The surface covered by this binder lay on a glyoxalase from Propionibacteriales: a patch of β-strands and neighbouring loops that offered aromatic and aliphatic side chains among polar groups. The binder was a helical miniprotein of 72 residues. Every structure and outcome here came from computation, and none from an experiment.

Target sequence: MNQVVHFEIVGADAARLQAYYAELFGWTYAVGDAVSPEVAAPGTYGFVQAGLNGGVAGGDSARTVIYVGVDDVGLALGHAERLGGKRVFGPLGTPGQLVIGQFTDPAGNLIGVAGSK

Starting binder: NEASREMPLRFLENPEKAMGPFGLWQAKQIYKNFVKEAKESGDDSPETKKLIKQMEKLMKKRQKIIDEENAQ

At the start, the binder's second helix laid Pro21, Phe22 and Trp25 across the region around target His6, Leu98 and Ala114, while its Gln26, Gln29 and Ile30 met target Phe47. Met7, in the first helix, gripped target Gln49, and the third helix reached target Gly96 and Ser116. From here on, residues are the binder's unless I assign them to the target. Each mutant was compared with the current lead, the best design up to that point.

Binding was first assessed for p.Ser4His+p.Phe22Met, and this mutant was predicted to bind more strongly than the starting design. Position 4 made no lasting contact either way. Met22 kept most of the ring's partners, trading target Ile100 for Val5, and Arg10 gained a hydrogen bond to target Gln49. Flexible methionine may have fitted this largely hydrophobic patch better, though it was not tested alone. Both substitutions were carried forward.

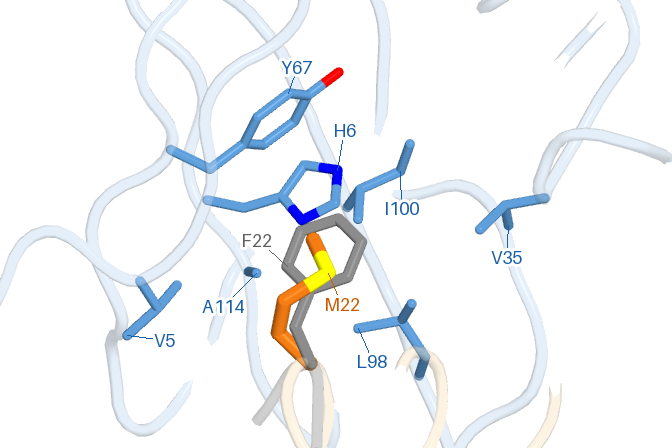
Here is p.Phe22Met, with the old side chain gray, the new one orange, and target residues including Val5, His6 and Leu98 blue. These views use one predicted model apiece and draw its polar contacts as dashes; only those that persist from model to model count as bonds in the text.

Taken as a whole, p.Phe11Leu+p.Lys28Val+p.Ile30Val was expected to bind far less tightly than the current lead. The shorter Val30 lay against target Ala30 instead of Phe47, and Val28 lost a glancing contact with target Gln97. Leu11 rested on target Gln49, but Met7 lost its backbone hydrogen bond there and its contact with target Tyr29, suggesting a loosened first helix.

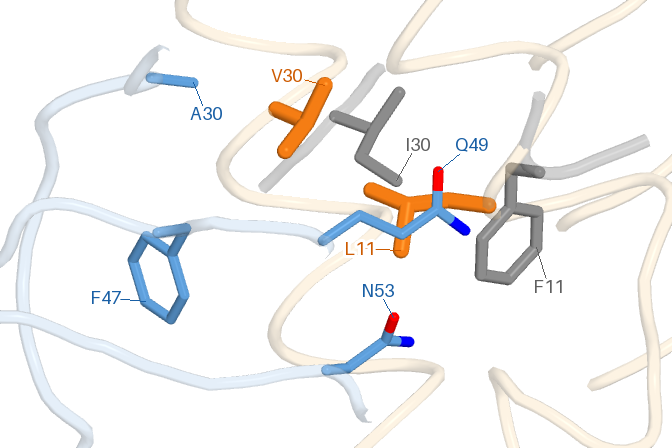
The substitutions p.Phe11Leu+p.Ile30Val appear beside target Ala30, Phe47, Gln49 and Asn53.

According to the prediction, p.Asn1Ser+p.Lys17Leu bound worse than the current lead. Position 1 stayed off the interface. In the binder's loop, Lys17 had hydrogen-bonded to the backbone of target Gly51, whereas Leu17 engaged target Asn53. Gln26 also lost its hydrogen bonds to target Val5 and His6, so the new contacts perhaps failed to repay the polar ones lost.

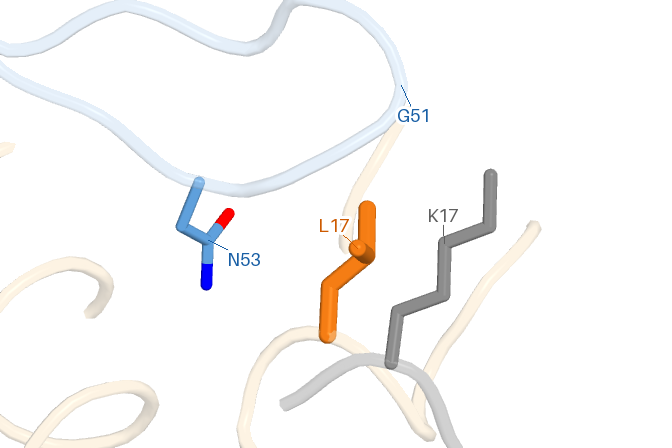
This view shows p.Lys17Leu with target Gly51 and Asn53.

In p.Lys17Phe+p.Pro21Leu, the binder's modelled hold was far weaker. The mutant could not be placed reliably, leaving only the old contacts to consider: Lys17 with target Gly51, and Pro21 with target Leu98, Gly115 and Ser116. Proline restricts the backbone and often suits the start of a helix, so leucine may have disturbed both shape and fit.

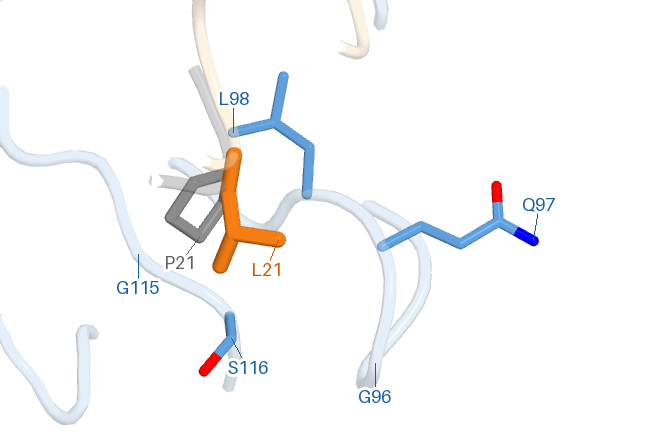
Here p.Pro21Leu is drawn with target Leu98, Gly115 and Ser116.

Carrying p.Phe11Gln+p.Asp67Gln, the binder formed a far weaker predicted interaction than the current lead. Gln11 only grazed target Gln49 and Asn53, as phenylalanine had, and position 67 lost a faint touch on target Gly96. Those small changes hardly explained the result. The cost may have lain with Met7, which lost target Tyr29, Ala30 and its backbone bond to target Gln49.

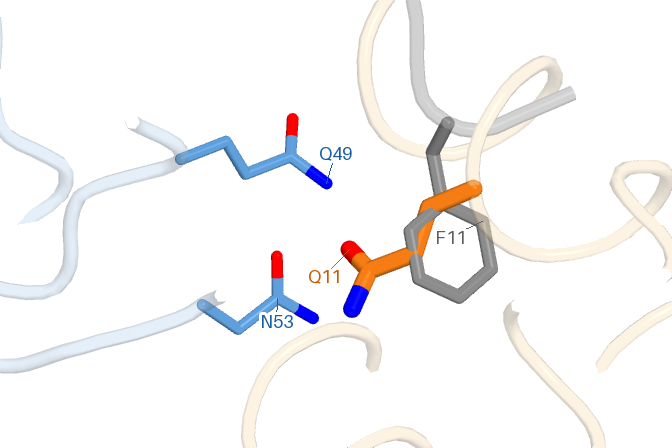
Target Gln49 and Asn53 accompany p.Phe11Gln.

When p.Phe11Asn+p.Ile30Met+p.Asn33Leu was assessed, its computed binding was far weaker than the current lead's. Asn11 made hydrogen bonds to target Gln49 and Asn53, Met30 kept target Phe47, and Leu33 spread from target Ala30 onto Val31 and Gly32. Yet Met7 again let go of target Tyr29 and Ala30, which may have outweighed the local gains.

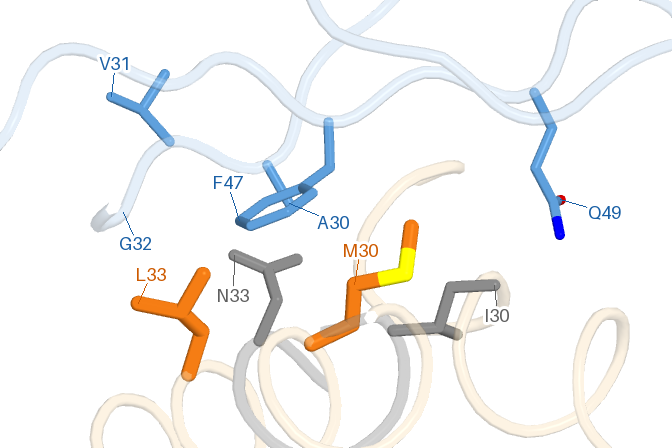
The pair p.Ile30Met+p.Asn33Leu is shown with target Ala30, Val31, Gly32 and Phe47.

Taken together, p.Met7Arg+p.Met22Trp+p.Ile30Phe gave a mutant expected to bind far less tightly. Trp22 hydrogen-bonded to target His6, and Phe30 met target Ala30 in place of Phe47. Charged Arg7 kept none of methionine's contacts with target Tyr29, Ala30, Phe47 and Gln49. Losing that anchor was a plausible cause, though the two bulky rings could also have contributed.

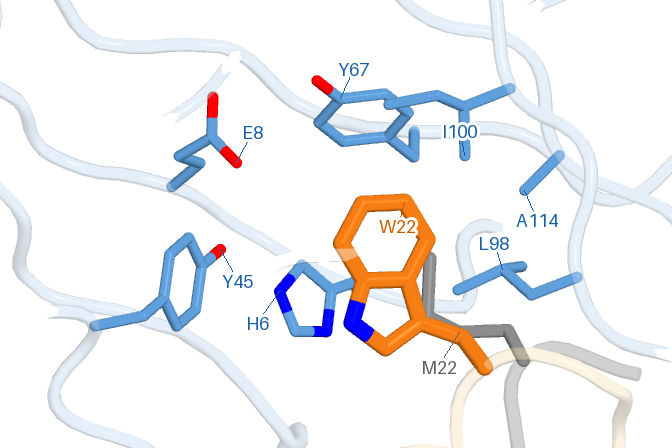
Here p.Met22Trp sits among target His6, Tyr67, Leu98, Ile100 and Ala114.

The prediction had p.Pro21Ser+p.Gln29Arg binding far worse than the current lead, with no dependable arrangement of the complex. Polar serine replaced the proline ring that had rested on target Leu98, while arginine brought length and charge to a position beside target Phe47. Either could have unsettled the second helix.

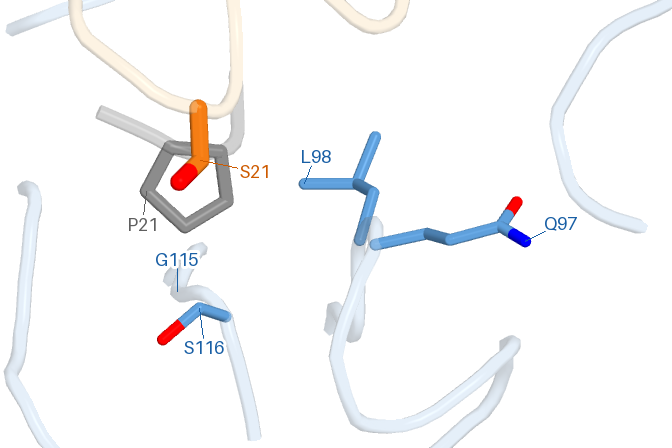
This close-up shows p.Pro21Ser with target Gln97, Leu98, Gly115 and Ser116.

In p.Pro21Met+p.Ile30Phe+p.Asn33Phe, the computed hold on the target was far weaker. The original residues had touched target Leu98, Phe47 and Ala30, respectively. Three larger side chains along one helix may have crowded the interface, but the mutant's position was too uncertain to tell.

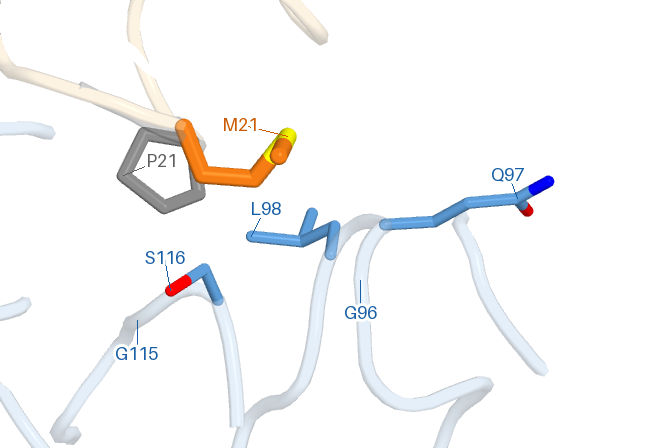
Target Leu98, Gly115 and Ser116 are drawn around p.Pro21Met.

Carrying p.Gln26Phe+p.Asn33Ile+p.Ile66Leu, the binder formed a stronger predicted interaction than the current lead. Phe26 gave up glutamine's hydrogen bonds and lay against target His6, Phe47, Gln49, Asn53 and Gly54. Ile33 reached beyond target Ala30 to Val31 and Phe47, while Leu66 remained peripheral. Elsewhere, Glu6 gained a hydrogen bond to target Thr28. Broader nonpolar cover around target Phe47 probably helped, although no substitution was isolated. All three entered the current lead.

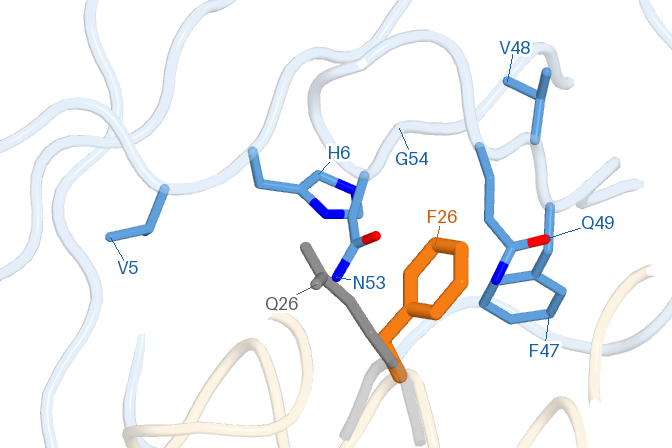
Here is p.Gln26Phe with target His6, Phe47, Gln49, Asn53 and Gly54.

On assessment, p.Lys17Thr+p.Pro21Asp+p.Ile33Leu was predicted to bind far less strongly than this new lead. No trustworthy complex emerged. Threonine may have been too short to replace lysine at target Gly51, aspartate put charge where proline had met target Leu98, and leucine changed the branching beside target Val31. Their effects could not be separated.

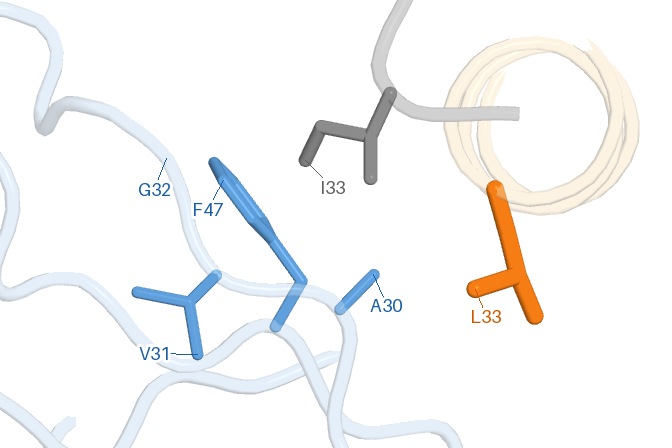
With the mutant laid onto the earlier design's pose, p.Ile33Leu appears by target Ala30, Val31 and Phe47.

Taken as a set, p.Arg10Leu+p.Ile33Val+p.Leu66Ala was expected to leave binding far looser than in the current lead. Leu10 only brushed target Gln49, where arginine had rested. Val33 kept target Ala30 but lost Val31 and Phe47, and Ala66 fell out of contact. Every side chain had become shorter, and the lost reach was a likely explanation.

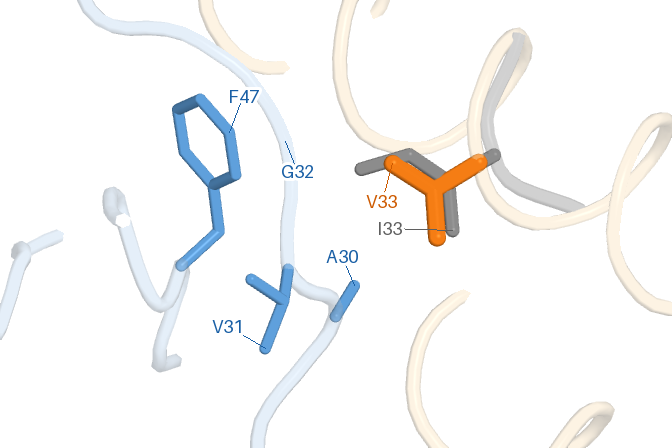
This view places p.Ile33Val beside target Ala30, Val31, Gly32 and Phe47.

According to the prediction, p.Phe11Leu+p.Leu66Gln+p.Asn70Gly bound worse than the current lead. Leu11 touched target Gln49 more lightly, and Gly70 lost asparagine's hydrogen bonds to target Gly96 and Ser116. Gln66 made new ones to the backbone of target Gly96 and Gln97, apparently without making up the difference. Glycine may also have frayed the end of the third helix.

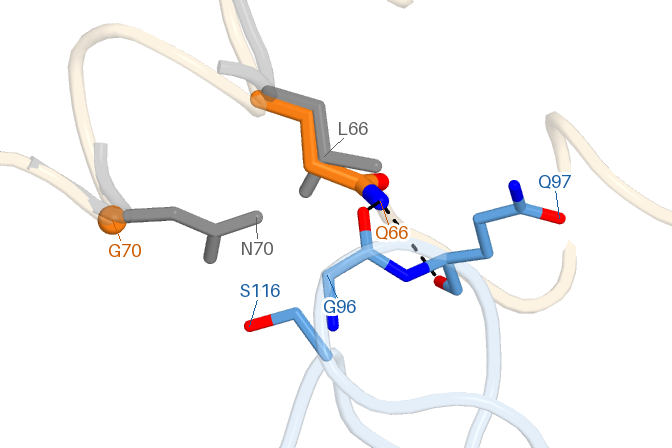
Target Gly96, Gln97 and Ser116 are shown with p.Leu66Gln+p.Asn70Gly.

In p.Arg10Lys+p.Phe26Met+p.Ile33Ser, the modelled hold was far weaker. Lys10 merely skimmed target Thr28 and Gln49, Met26 lost the ring's contacts with target His6, Gln49 and Gly54, and Ser33 retained only target Ala30. Met7 and Ile30 also came away from target Phe47, suggesting that the hydrophobic cluster around it had thinned.

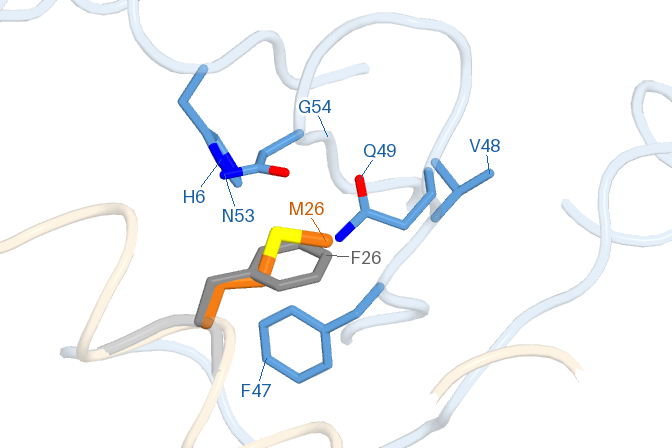
Here p.Phe26Met appears with target His6, Phe47, Val48, Gln49 and Asn53.

With p.Phe26Asn+p.Ile33Met, the binder's predicted interaction was weaker than the current lead's. Met33 kept all of isoleucine's partners. Asn26 hydrogen-bonded to target His6 and still touched target Phe47 and Asn53, but no longer covered target Gln49 or Gly54. This suggested that a hydrogen bond was a poor exchange for the broad aromatic face.

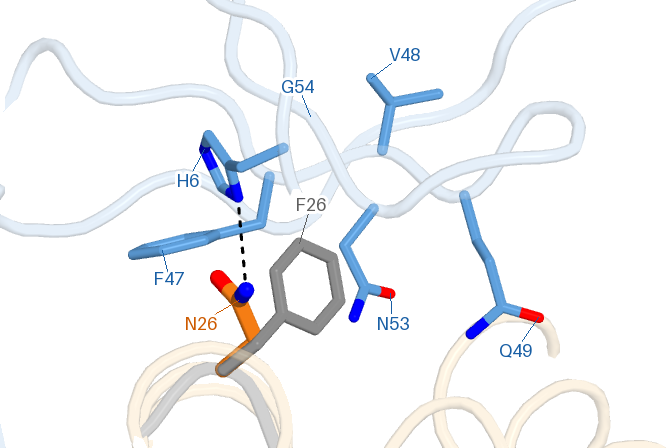
The substitution p.Phe26Asn is drawn with target His6, Phe47, Gln49 and Asn53.

When p.Pro21Ile+p.Gln29Trp+p.Leu66Asn was assessed, computed binding fell far below the current lead's, and the binder's placement was unreliable. Tryptophan added bulk where glutamine had met target Phe47, and asparagine replaced a marginal contact near target Gly96. Like every earlier mutant lacking Pro21, this one failed to settle, which pointed to the proline without proving its role.

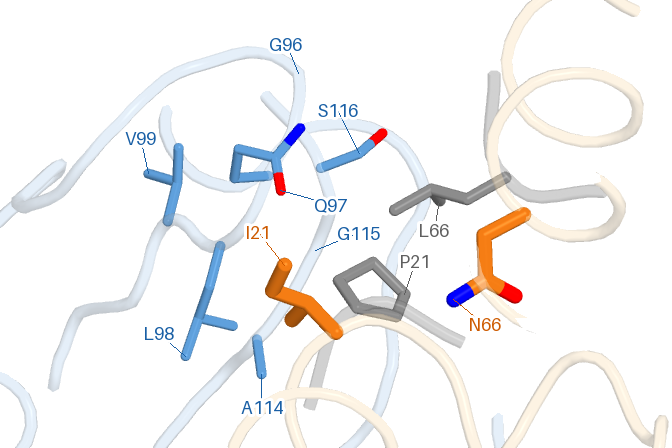
Laid onto the earlier design's pose, p.Pro21Ile+p.Leu66Asn is shown near target Gly96, Leu98, Gly115 and Ser116.

Taken as a pair, p.Arg10His+p.Met22Arg was expected to make binding far weaker. The new contacts could not be read with confidence. Met22 had nestled among target Val5, His6, Leu98 and Ala114, where burying arginine's charge would probably be costly, and histidine may have lacked the reach of Arg10 toward target Gln49.

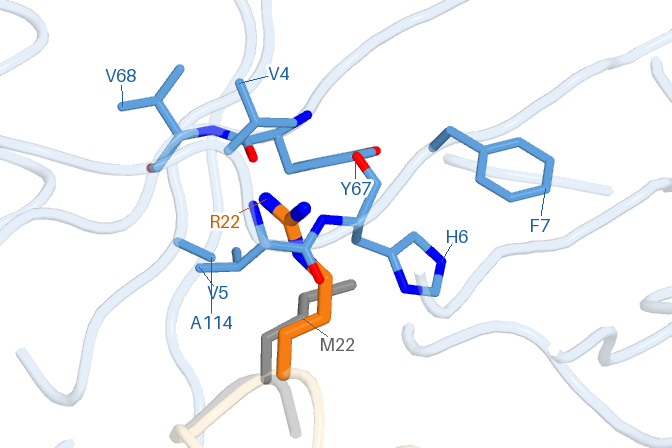
Here p.Met22Arg, laid onto the earlier design's pose, appears with target Val5, His6, Tyr67 and Ala114.

According to the prediction, p.Phe11Ala+p.Lys28Arg+p.Ile52Met bound better than the current lead. Ala11 only grazed target Gln49, where the ring had rested, Arg28 lost lysine's hydrogen bond to target Gln97, and position 52 in the third helix stayed off the interface. The contacts did not explain the gain, though Phe11 was evidently dispensable in this combination. All three substitutions were kept.

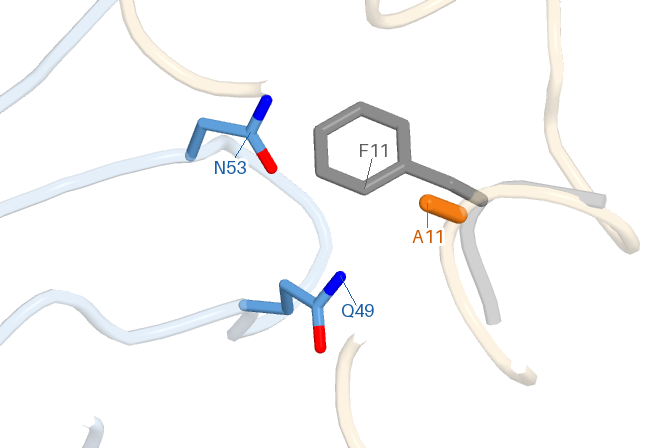
This close-up shows p.Phe11Ala with target Gln49 and Asn53.

That mutant was the best design overall, with a confidently modelled interface and predicted binding far better than at the start. It carried p.Ser4His+p.Phe11Ala+p.Phe22Met+p.Gln26Phe+p.Lys28Arg+p.Asn33Ile+p.Ile52Met+p.Ile66Leu.

Final binder: NEAHREMPLRALENPEKAMGPMGLWFARQIYKIFVKEAKESGDDSPETKKLMKQMEKLMKKRQKILDEENAQ

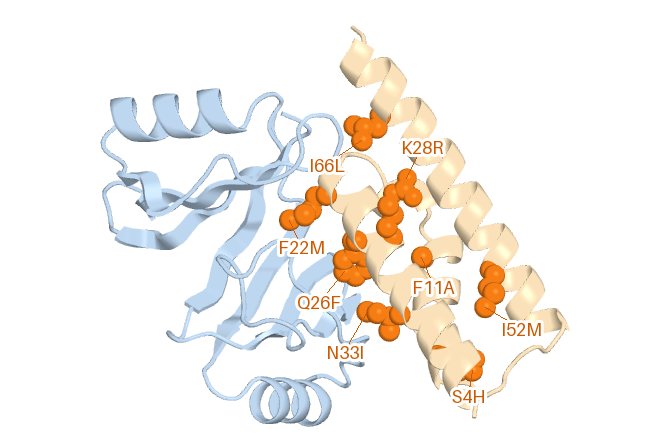
The whole final complex shows the target in pale blue and the binder in pale orange, with side chains that differ from the start as orange spheres.

So what did this target want from a binder? Since substitutions always came in groups, each preference remained an inference. The predictions favored a largely hydrophobic second helix: proline at 21 against target Leu98 and Gly115, methionine at 22 by target Val5 and Ala114, an aromatic ring at 26 between target His6 and Phe47, and isoleucines at 30 and 33 around that same Phe47. Trp25 was part of this face but was never varied.

At the edges, they favored Met7 seated on target Tyr29, Ala30 and Gln49, the long Arg10 beside it, and hydrogen bonds from Lys17 to target Gly51 and from Asn70 to target Gly96 and Ser116. They disfavored mutants that replaced Pro21, put charge at 7 or 22, or shrank the side chains around target Phe47. Extra hydrogen bonds were no guarantee of better predicted binding, especially when Met7 slipped from its place.